# Shaping a minibinder for a DUF2849 protein

The starting design is an 86-residue minibinder that lays its two strands against the target's strands, while its second helix meets a helix of the target. That target is a DUF2849 domain-containing protein from a Caulobacteraceae bacterium. Nothing here has been made or tested; all structures and binding effects are predictions.

Target sequence: MISKNLQDKAWYDVSIIGLRVVEWGQNATKALEVAVRFADNSQGSVTLYLSPKAKANTRKRLEALGCTSADLTGGDWLRRLNARLADTEAAAVAEATEKYGVRLSGVFPRGGGGAREVEAGPSPFADMDGEDIPF

Starting binder: SRIDELLERLRELRESDDEKAVDEGYDAMFEIEKELEARGVEAYFIPGDDGSFSLPVRGKIDEELYERIYSTARSFYQRHYELFLQ

Predicted complex (target, then binder):
Amino acid sequence: MISKNLQDKAWYDVSIIGLRVVEWGQNATKALEVAVRFADNSQGSVTLYLSPKAKANTRKRLEALGCTSADLTGGDWLRRLNARLADTEAAAVAEATEKYGVRLSGVFPRGGGGAREVEAGPSPFADMDGEDIPF
Amino acid sequence: SRIDELLERLRELRESDDEKAVDEGYDAMFEIEKELEARGVEAYFIPGDDGSFSLPVRGKIDEELYERIYSTARSFYQRHYELFLQ
Repeated sequence: MISKNLQDKAWYDVSIIGLRVVEWGQNATKALEVAVRFADNSQGSVTLYLSPKAKANTRKRLEALGCTSADLTGGDWLRRLNARLADTEAAAVAEATEKYGVRLSGVFPRGGGGAREVEAGPSPFADMDGEDIPF
Repeated sequence: SRIDELLERLRELRESDDEKAVDEGYDAMFEIEKELEARGVEAYFIPGDDGSFSLPVRGKIDEELYERIYSTARSFYQRHYELFLQ
């Protein structure tokens, strides 16, 4: 797998491939590794920590991506989480680190701030053969 | 403003030694993200497991508002990182 060349402070459209539990460092800190796919078909990952104080934030990020509290609390939570989030469209941001170069630092819902609601206007379907004539 | 209220909440929570202040602070930060989203600004707090803290932004935000949000939230996070997350 060839890593994408990440730019500090850049945002990337990604899709989630899957999640796995990993351990980090001498303390064996548990984390979720979120594997993502970029538009050019290269892959990367985002680490979401499961330490006692980090897991509240990690839960909120997972819920924002579309999982539910029920997905997270059962005995097969990881399988349910993967089923919920696999192939989900998301955004990832890259940030420079002192130790590891430029890394993806977070994964977020895609489309925030992009769409705005406008008046519906006349139906774009009005020129179709219709039996519906609502006012 | 609602953001100013949430920033004041973060300042209050920073002074708490209660472990629940961490979760309440994350709630307040999430609310700030939603307020910014409503203004067309994608912003997300990233509290690092190593004590680092960032607030990447996509969209136009007033620089003074950004600095107030960033510094207030970072101060809250670093205080609780020192107390609970190391």

The binder's Tyr44, Ile46 and Pro56 cover a patch that includes the target's Trp11, Val93 and Phe108. Its Glu19, Asp27 and Glu33 form salt bridges with the target's Lys53, Lys60 and Arg61. Each step swaps binder residues in the baseline, the best design so far.

## 1. E42Q and P56S

Loop residue Glu42 hydrogen-bonds to the backbone of target Gly112, and Pro56, in the second strand, rests against target Trp11 and Val93. What do these swaps do to predicted binding?

They enhance it, giving a new baseline. Gln42 only grazes the target, but Ser56 keeps Val93 and hydrogen-bonds to target Glu95. The binder's Arg58 also gains a salt bridge to target Asp13. Serine may suit a strand better than proline, though either swap could be responsible.

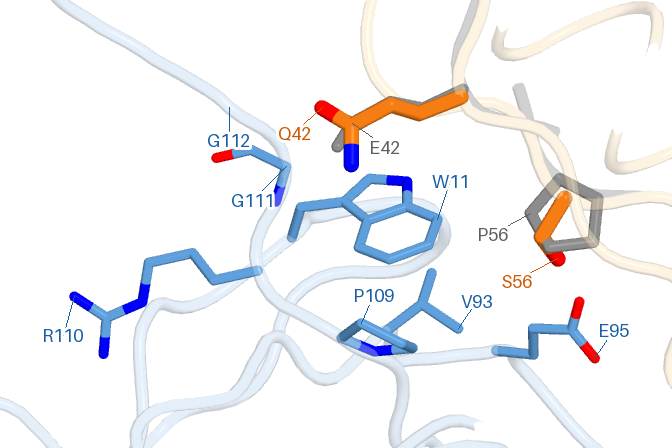
E42Q and P56S near target Trp11, Val93, Glu95 and Gly112, with old side chains gray, new ones orange and target residues blue. Each close-up shows one of several predicted models, with close polar atoms joined by dashes; the discussion ignores those that don't recur across predictions.

## 2. E33P and Y44L

Glu33, in the second helix, pairs with target Arg61, while first-strand Tyr44 touches target Trp11, Arg61 and Phe108. Do the swaps weaken or strengthen modelled binding?

They weaken it greatly, and the binder shifts. Pro33 loses the salt bridge and Leu44 loses Trp11. Proline probably also strains the helix.

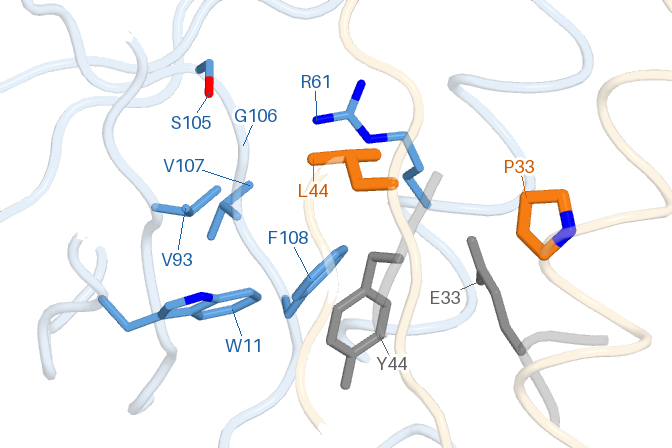
Y44L and E33P with target Trp11, Arg61 and Phe108.

## 3. V57I and R58A

Second-strand Val57 makes a backbone hydrogen bond to target Trp11. Arg58, in the following loop, leans on that tryptophan and pairs with target Asp13. What is the expected affinity change?

A large decrease, with no reliable placement of the binder. Alanine cannot form the salt bridge, and isoleucine may crowd the strand.

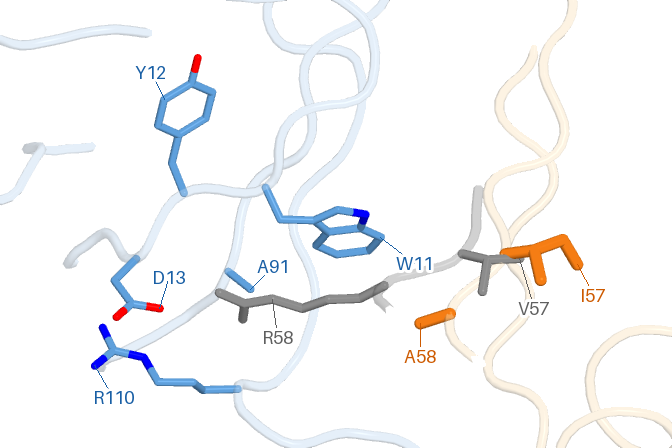
R58A and V57I with target Trp11 and Asp13.

## 4. D27E, F30L and Y81L

On the second helix, Asp27 pairs with target Lys60, and Phe30 lies across target Asn57, Lys60 and Arg61. Third-helix Tyr81 brushes target Lys53. Do the swaps affect predicted binding at all?

Yes, they weaken it severely, leaving the binder's position uncertain. Losing two aromatic rings and lengthening an acid may spoil the fit between helices.

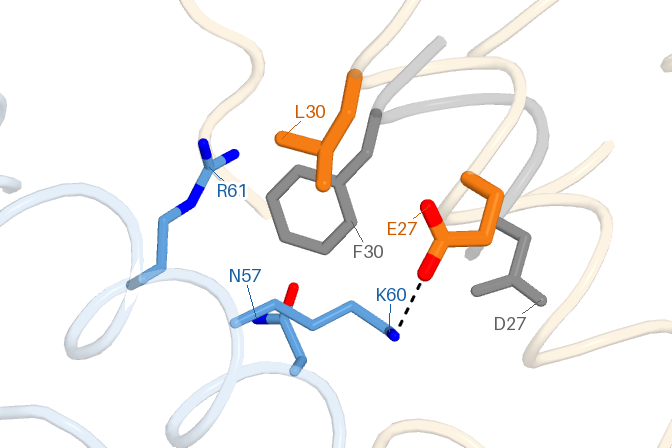
F30L and D27E with target Asn57, Lys60 and Arg61.

## 5. F30E and E33K

Phe30 and Glu33 both meet target Arg61, through packing and charge respectively. If the binder carried these swaps, would its predicted binding get stronger?

No, it would weaken sharply, and no dependable complex emerges. Lysine would face a like charge, while glutamate lacks the ring's broad nonpolar surface.

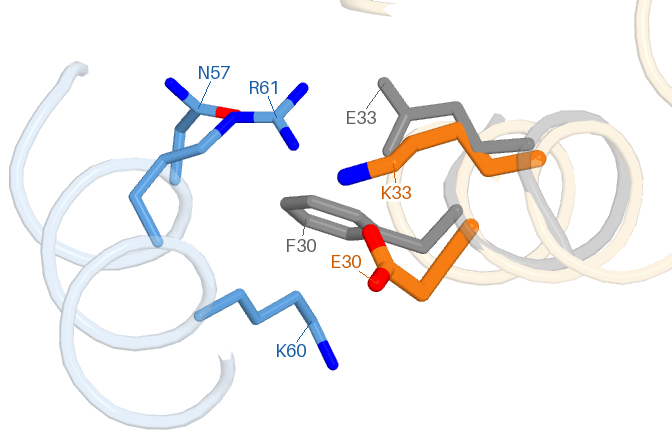
F30E and E33K laid onto the baseline's pose, with target Asn57, Lys60 and Arg61.

## 6. Y44F and H80Y

Tyr44 sits among target Trp11, Arg61 and Phe108; His80, in the third helix, makes no lasting contact. What does this pair do to computed binding?

It impairs it badly, and the binder finds no convincing position. The tyrosine hydroxyl may matter, or Tyr80 may disturb the fold; the contacts do not settle it.

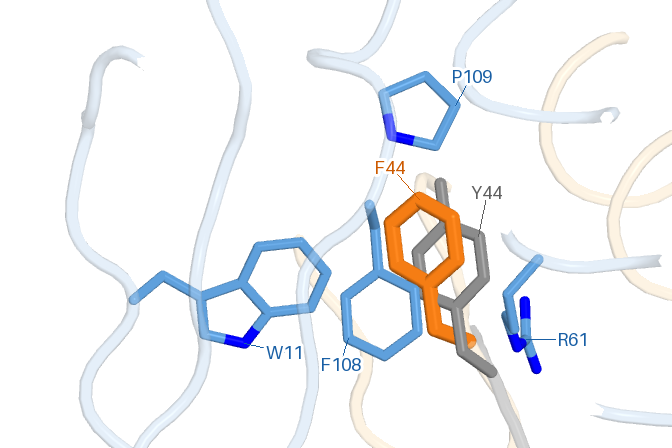
Y44F with target Trp11, Arg61 and Phe108.

## 7. S54F and E67R

Second-strand Ser54 hydrogen-bonds to target Glu95, and third-helix Glu67 has no regular partner on the target. Do these swaps weaken or strengthen predicted binding?

They strengthen it greatly and become the baseline. Phe54 spreads over target Glu95, Ala96 and Thr97, and the binder's Asp50 gains hydrogen bonds to the backbone of target Glu98 and Lys99. Arg67 makes no lasting contact, so the ring covering the strand is the likelier cause.

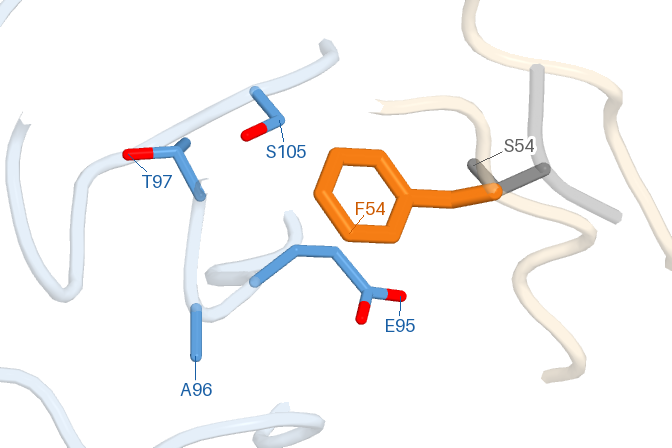
S54F with target Glu95, Ala96 and Thr97.

## 8. F45L, D50E and Q86H

First-strand Phe45 bonds through its backbone to target Arg61, and loop residue Asp50 holds target Glu98, Lys99 and Tyr100. Terminal Gln86 skims target Ser51 and Pro52. What affinity change is expected?

None to speak of, so the baseline stays. Leu45 keeps the backbone bond. Glu50 retains only its contact with Lys99, a loss perhaps offset by His86 hydrogen-bonding to target Asn27.

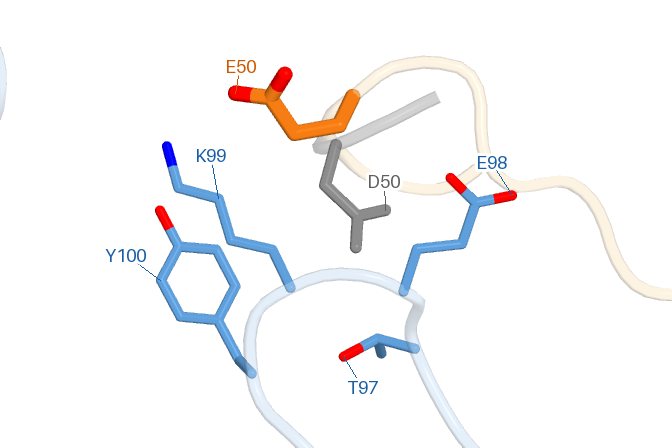
D50E with target Glu98, Lys99 and Tyr100.

## 9. D50W, S52Y and L83W

Asp50 and second-strand Ser52 hydrogen-bond to the target backbone around Glu98, while third-helix Leu83 grazes target Lys53. Do these swaps do anything to modelled binding?

Not really, and they are not kept. Trp50 lies against target Lys99 and Tyr100, Tyr52 bonds to the Glu98 and Lys99 backbone, and Trp83 meets Lys53. New packing seems to balance the lost Asp50 bonds.

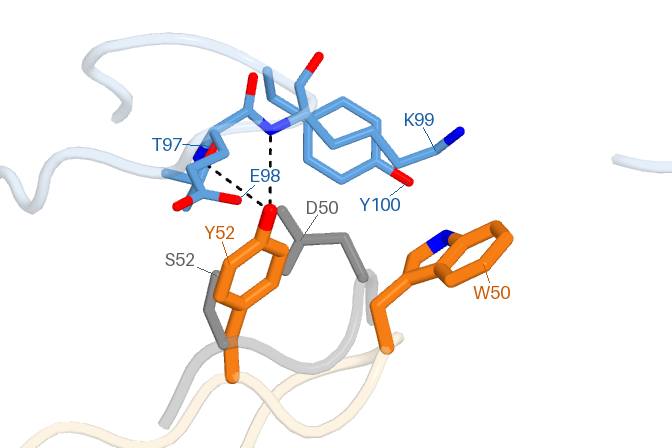
D50W and S52Y with target Thr97, Glu98, Lys99 and Tyr100.

## 10. R58N, L83M and L85V

Arg58 engages target Trp11 and Asp13. In the third helix, Leu83 brushes target Lys53 and Leu85 touches target Tyr49. Would these swaps make predicted binding stronger?

No, it would weaken instead. Met83 changes little, but Asn58 keeps only Trp11 and Val85 loses Tyr49. Both are probably too short, and asparagine also lacks the charge for Asp13.

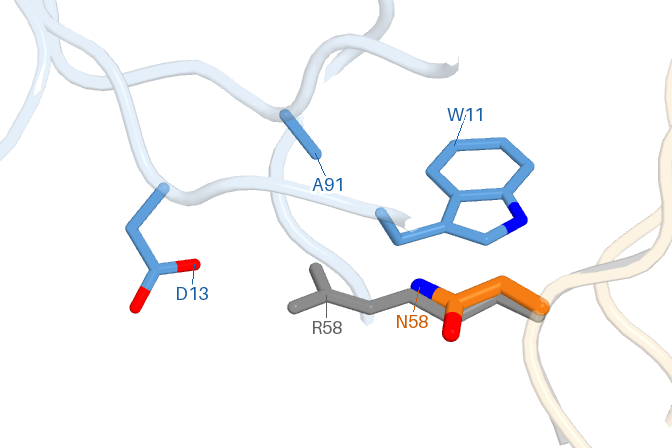
R58N with target Trp11 and Asp13.

## 11. V22L, D49P and F54K

Second-helix Val22 touches target Lys53, loop residue Asp49 bonds to target Tyr49 and Arg103, and Phe54 covers target Glu95 through Thr97. What happens to computed binding?

It is impaired. Leu22 still meets Lys53, but Pro49 gives up the polar bonds and Lys54 touches only Glu95. An opposite charge appears to be a poor substitute for the ring, though proline may share the blame.

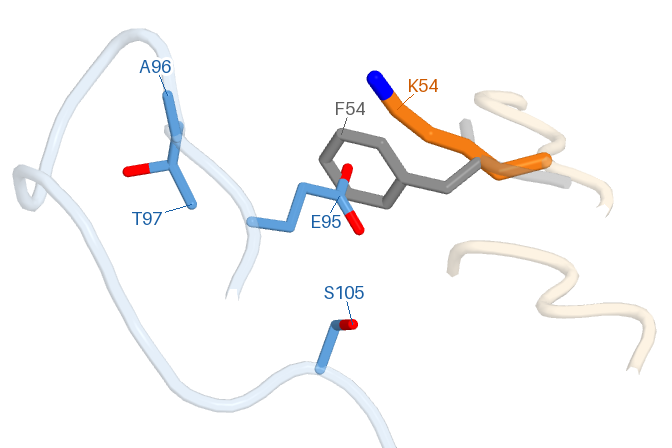
F54K with target Glu95, Ala96 and Thr97.

## 12. Y26F, I46T and L55V

First-strand Ile46 rests against target Ser105 and Phe108. Neither second-helix Tyr26 nor second-strand Leu55 has a steady target contact in this baseline. Do the swaps weaken or strengthen predicted binding?

They strengthen it and are carried forward. Phe26 meets target Asn57, Val55 skims target Glu95, and Thr46 adds a hydrogen bond to Ser105 while keeping its packing. Threonine plausibly suits this partly polar spot, although no swap is tested alone.

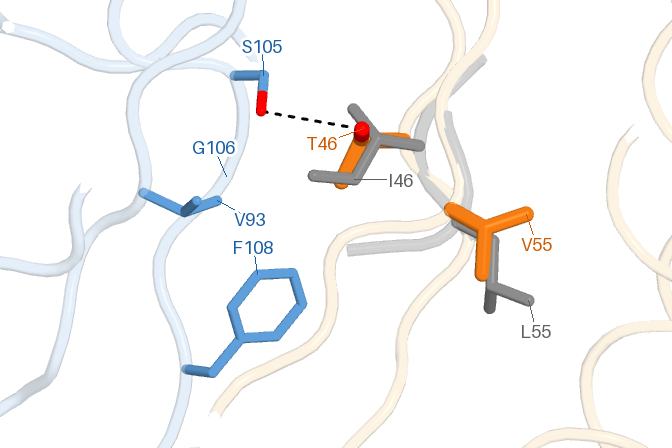
I46T and L55V with target Val93, Ser105 and Phe108.

## 13. T46N, V57F and F84Y

Thr46 holds target Ser105 and Phe108, and Val57 bonds to target Trp11. Third-helix Phe84 contacts target Ser51, Lys53 and Ala54. What is the expected effect on affinity?

A large decrease, with a shifted binder. Tyr84 keeps its contacts, but Asn46 leaves Phe108 and bonds to target Arg61, while Phe57 loses the Trp11 bond. The strand swaps look the likelier cause.

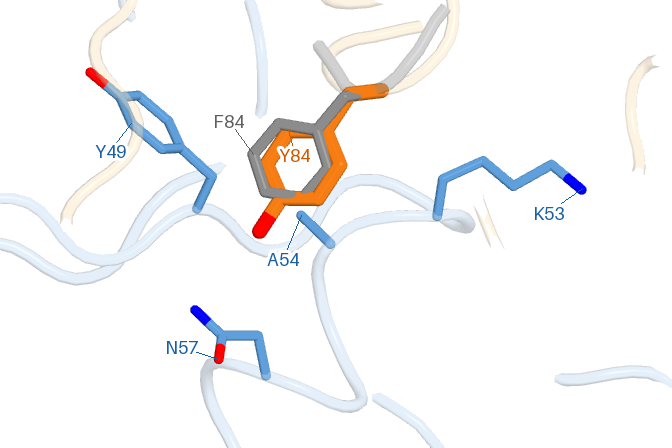
F84Y with target Lys53, Ala54 and Asn57.

## 14. D49N and V57L

Asp49 now hydrogen-bonds to target Trp24 and, through a backbone bond, to target Tyr49. Val57 bonds to target Trp11. Does this pair affect predicted binding at all?

Yes, it weakens it greatly, and the binder moves. Asn49 loses Trp24, and Leu57 only brushes Trp11. Since Val57 binds through its backbone, its side chain may help by positioning the strand.

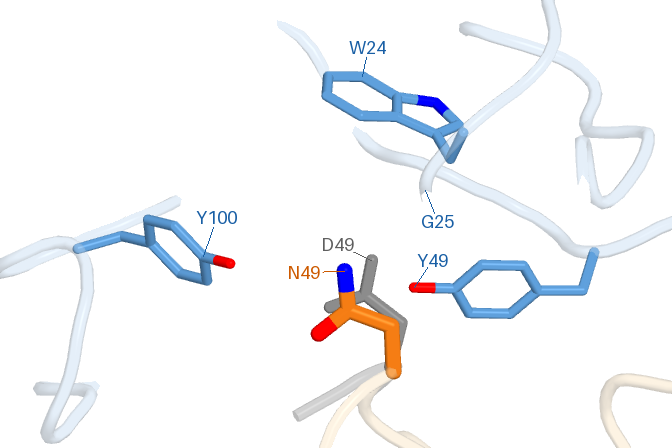
D49N with target Trp24 and Tyr49.

## 15. F26Q, D50G and F84Y

Phe26 touches target Asn57, Asp50 grips the target's Glu98 loop, and Phe84 lies against target Lys53 and Ala54. With these swaps, would modelled binding get stronger?

No, it would be much weaker. Gln26 trades Asn57 for a bond to the Lys53 backbone, Gly50 nearly loses contact, and Tyr84 leaves Lys53. Glutamate and tryptophan are tolerated at binder position 50, so having no side chain may be part of the problem.

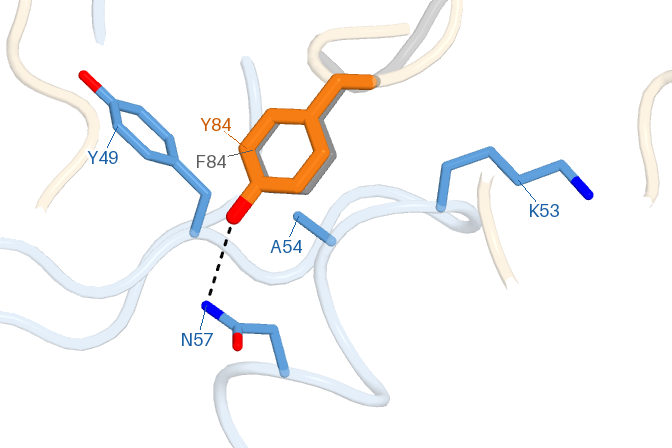
F84Y with target Lys53, Ala54 and Asn57.

## 16. Q42T and D49M

Gln42 skims target Gly111, and Asp49 bonds to target Trp24 and Tyr49. What do the swaps do to predicted binding?

They impair it heavily. Thr42 remains peripheral, while Met49 touches both rings but loses the Trp24 hydrogen bond. The binder's Thr46 and Arg58 also lose their polar bonds, suggesting that the disturbance spreads.

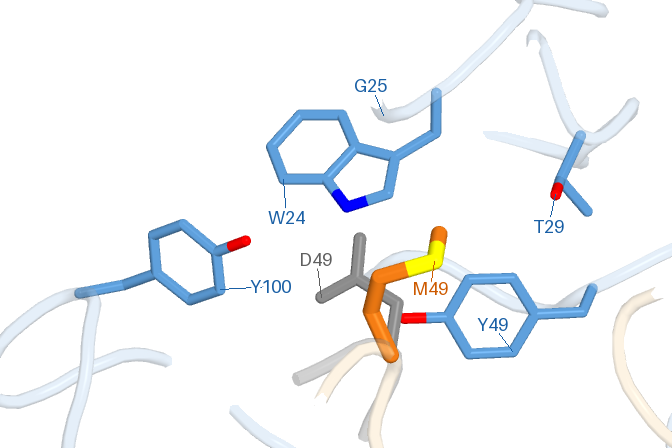
D49M with target Trp24 and Tyr49.

## 17. S52E, L85I and Q86M

Ser52 contacts target Thr97 and Glu98, Leu85 meets target Thr29 and Tyr49, and Gln86 grazes target Ser51 and Pro52. Do the swaps weaken or strengthen computed binding?

Neither; it holds steady, and the baseline stays. Ile85 and Met86 largely preserve the old contacts. Glu52 keeps the bond to the Glu98 backbone, and its added packing may offset the nearby like charge.

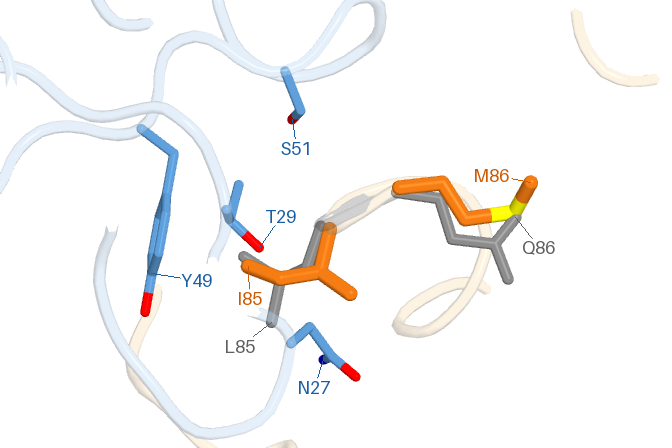
L85I and Q86M with target Thr29, Tyr49 and Ser51.

## 18. F54I, V57A and Q86F

Phe54 covers target Glu95 through Thr97, Val57 bonds to target Trp11, and Gln86 sits lightly beside target Ser51. What affinity change is expected?

A steep decrease, with no trustworthy binding position. Shrinking two side chains on the second strand may undermine both its coverage and its seating.

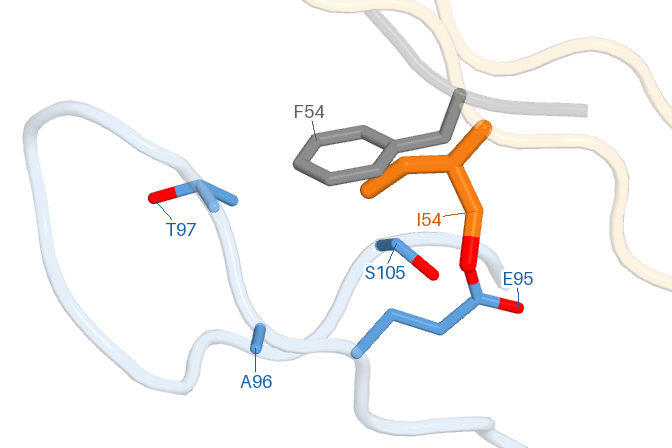
F54I with target Glu95, Ala96 and Thr97.

## 19. K20R, E33H and R58Y

Second-helix Lys20 brushes target Lys53, while Glu33 and Arg58 pair with target Arg61 and Asp13 respectively. Do the swaps do anything to predicted binding?

Yes, they weaken it greatly and shift the binder. Arg20 and His33 make no lasting contact, and Tyr58 leaves target Trp11 for Gly112. The lost salt bridges are the likely reason.

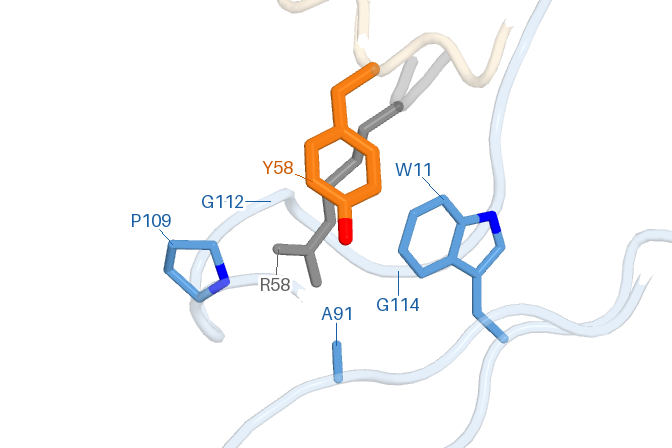
R58Y with target Trp11 and Gly112, the old binder laid onto the new pose.

## What does this target want from a binder?

The best design comes from step 12 and carries E42Q, P56S, S54F, E67R, Y26F, I46T and L55V. Its interface is confidently modelled, and its predicted binding is far better than the starting design's.

Final binder: SRIDELLERLRELRESDDEKAVDEGFDAMFEIEKELEARGVQAYFTPGDDGSFFVSVRGKIDEELYRRIYSTARSFYQRHYELFLQ

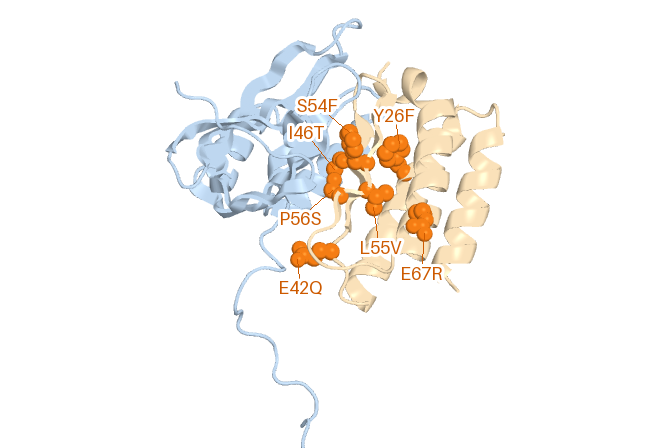
The final complex, with the target pale blue, the binder pale orange and side chains that differ from the start as orange spheres.

Along the target's strands, the predictions favor a binder with aromatic Phe54 over Glu95 through Thr97, and small hydroxyl side chains at 46 and 56 for Ser105 and Glu95. They also favor keeping binder Tyr44, Val57 and Arg58 around target Trp11, with the arginine reaching Asp13, and binder Asp49 beside target Trp24.

Against the target's basic helix, they favor acids at binder positions 23, 27 and 33, supported by rings at 26 and 30. Binder positions 45, 52, 83 and 86 appear more forgiving.

Because swaps come in groups, individual effects remain inferences. Even so, the predictions argue against resizing binder Val57, removing the charge from binder Glu33, Asp49 or Arg58, or giving up the rings at 30 and 54.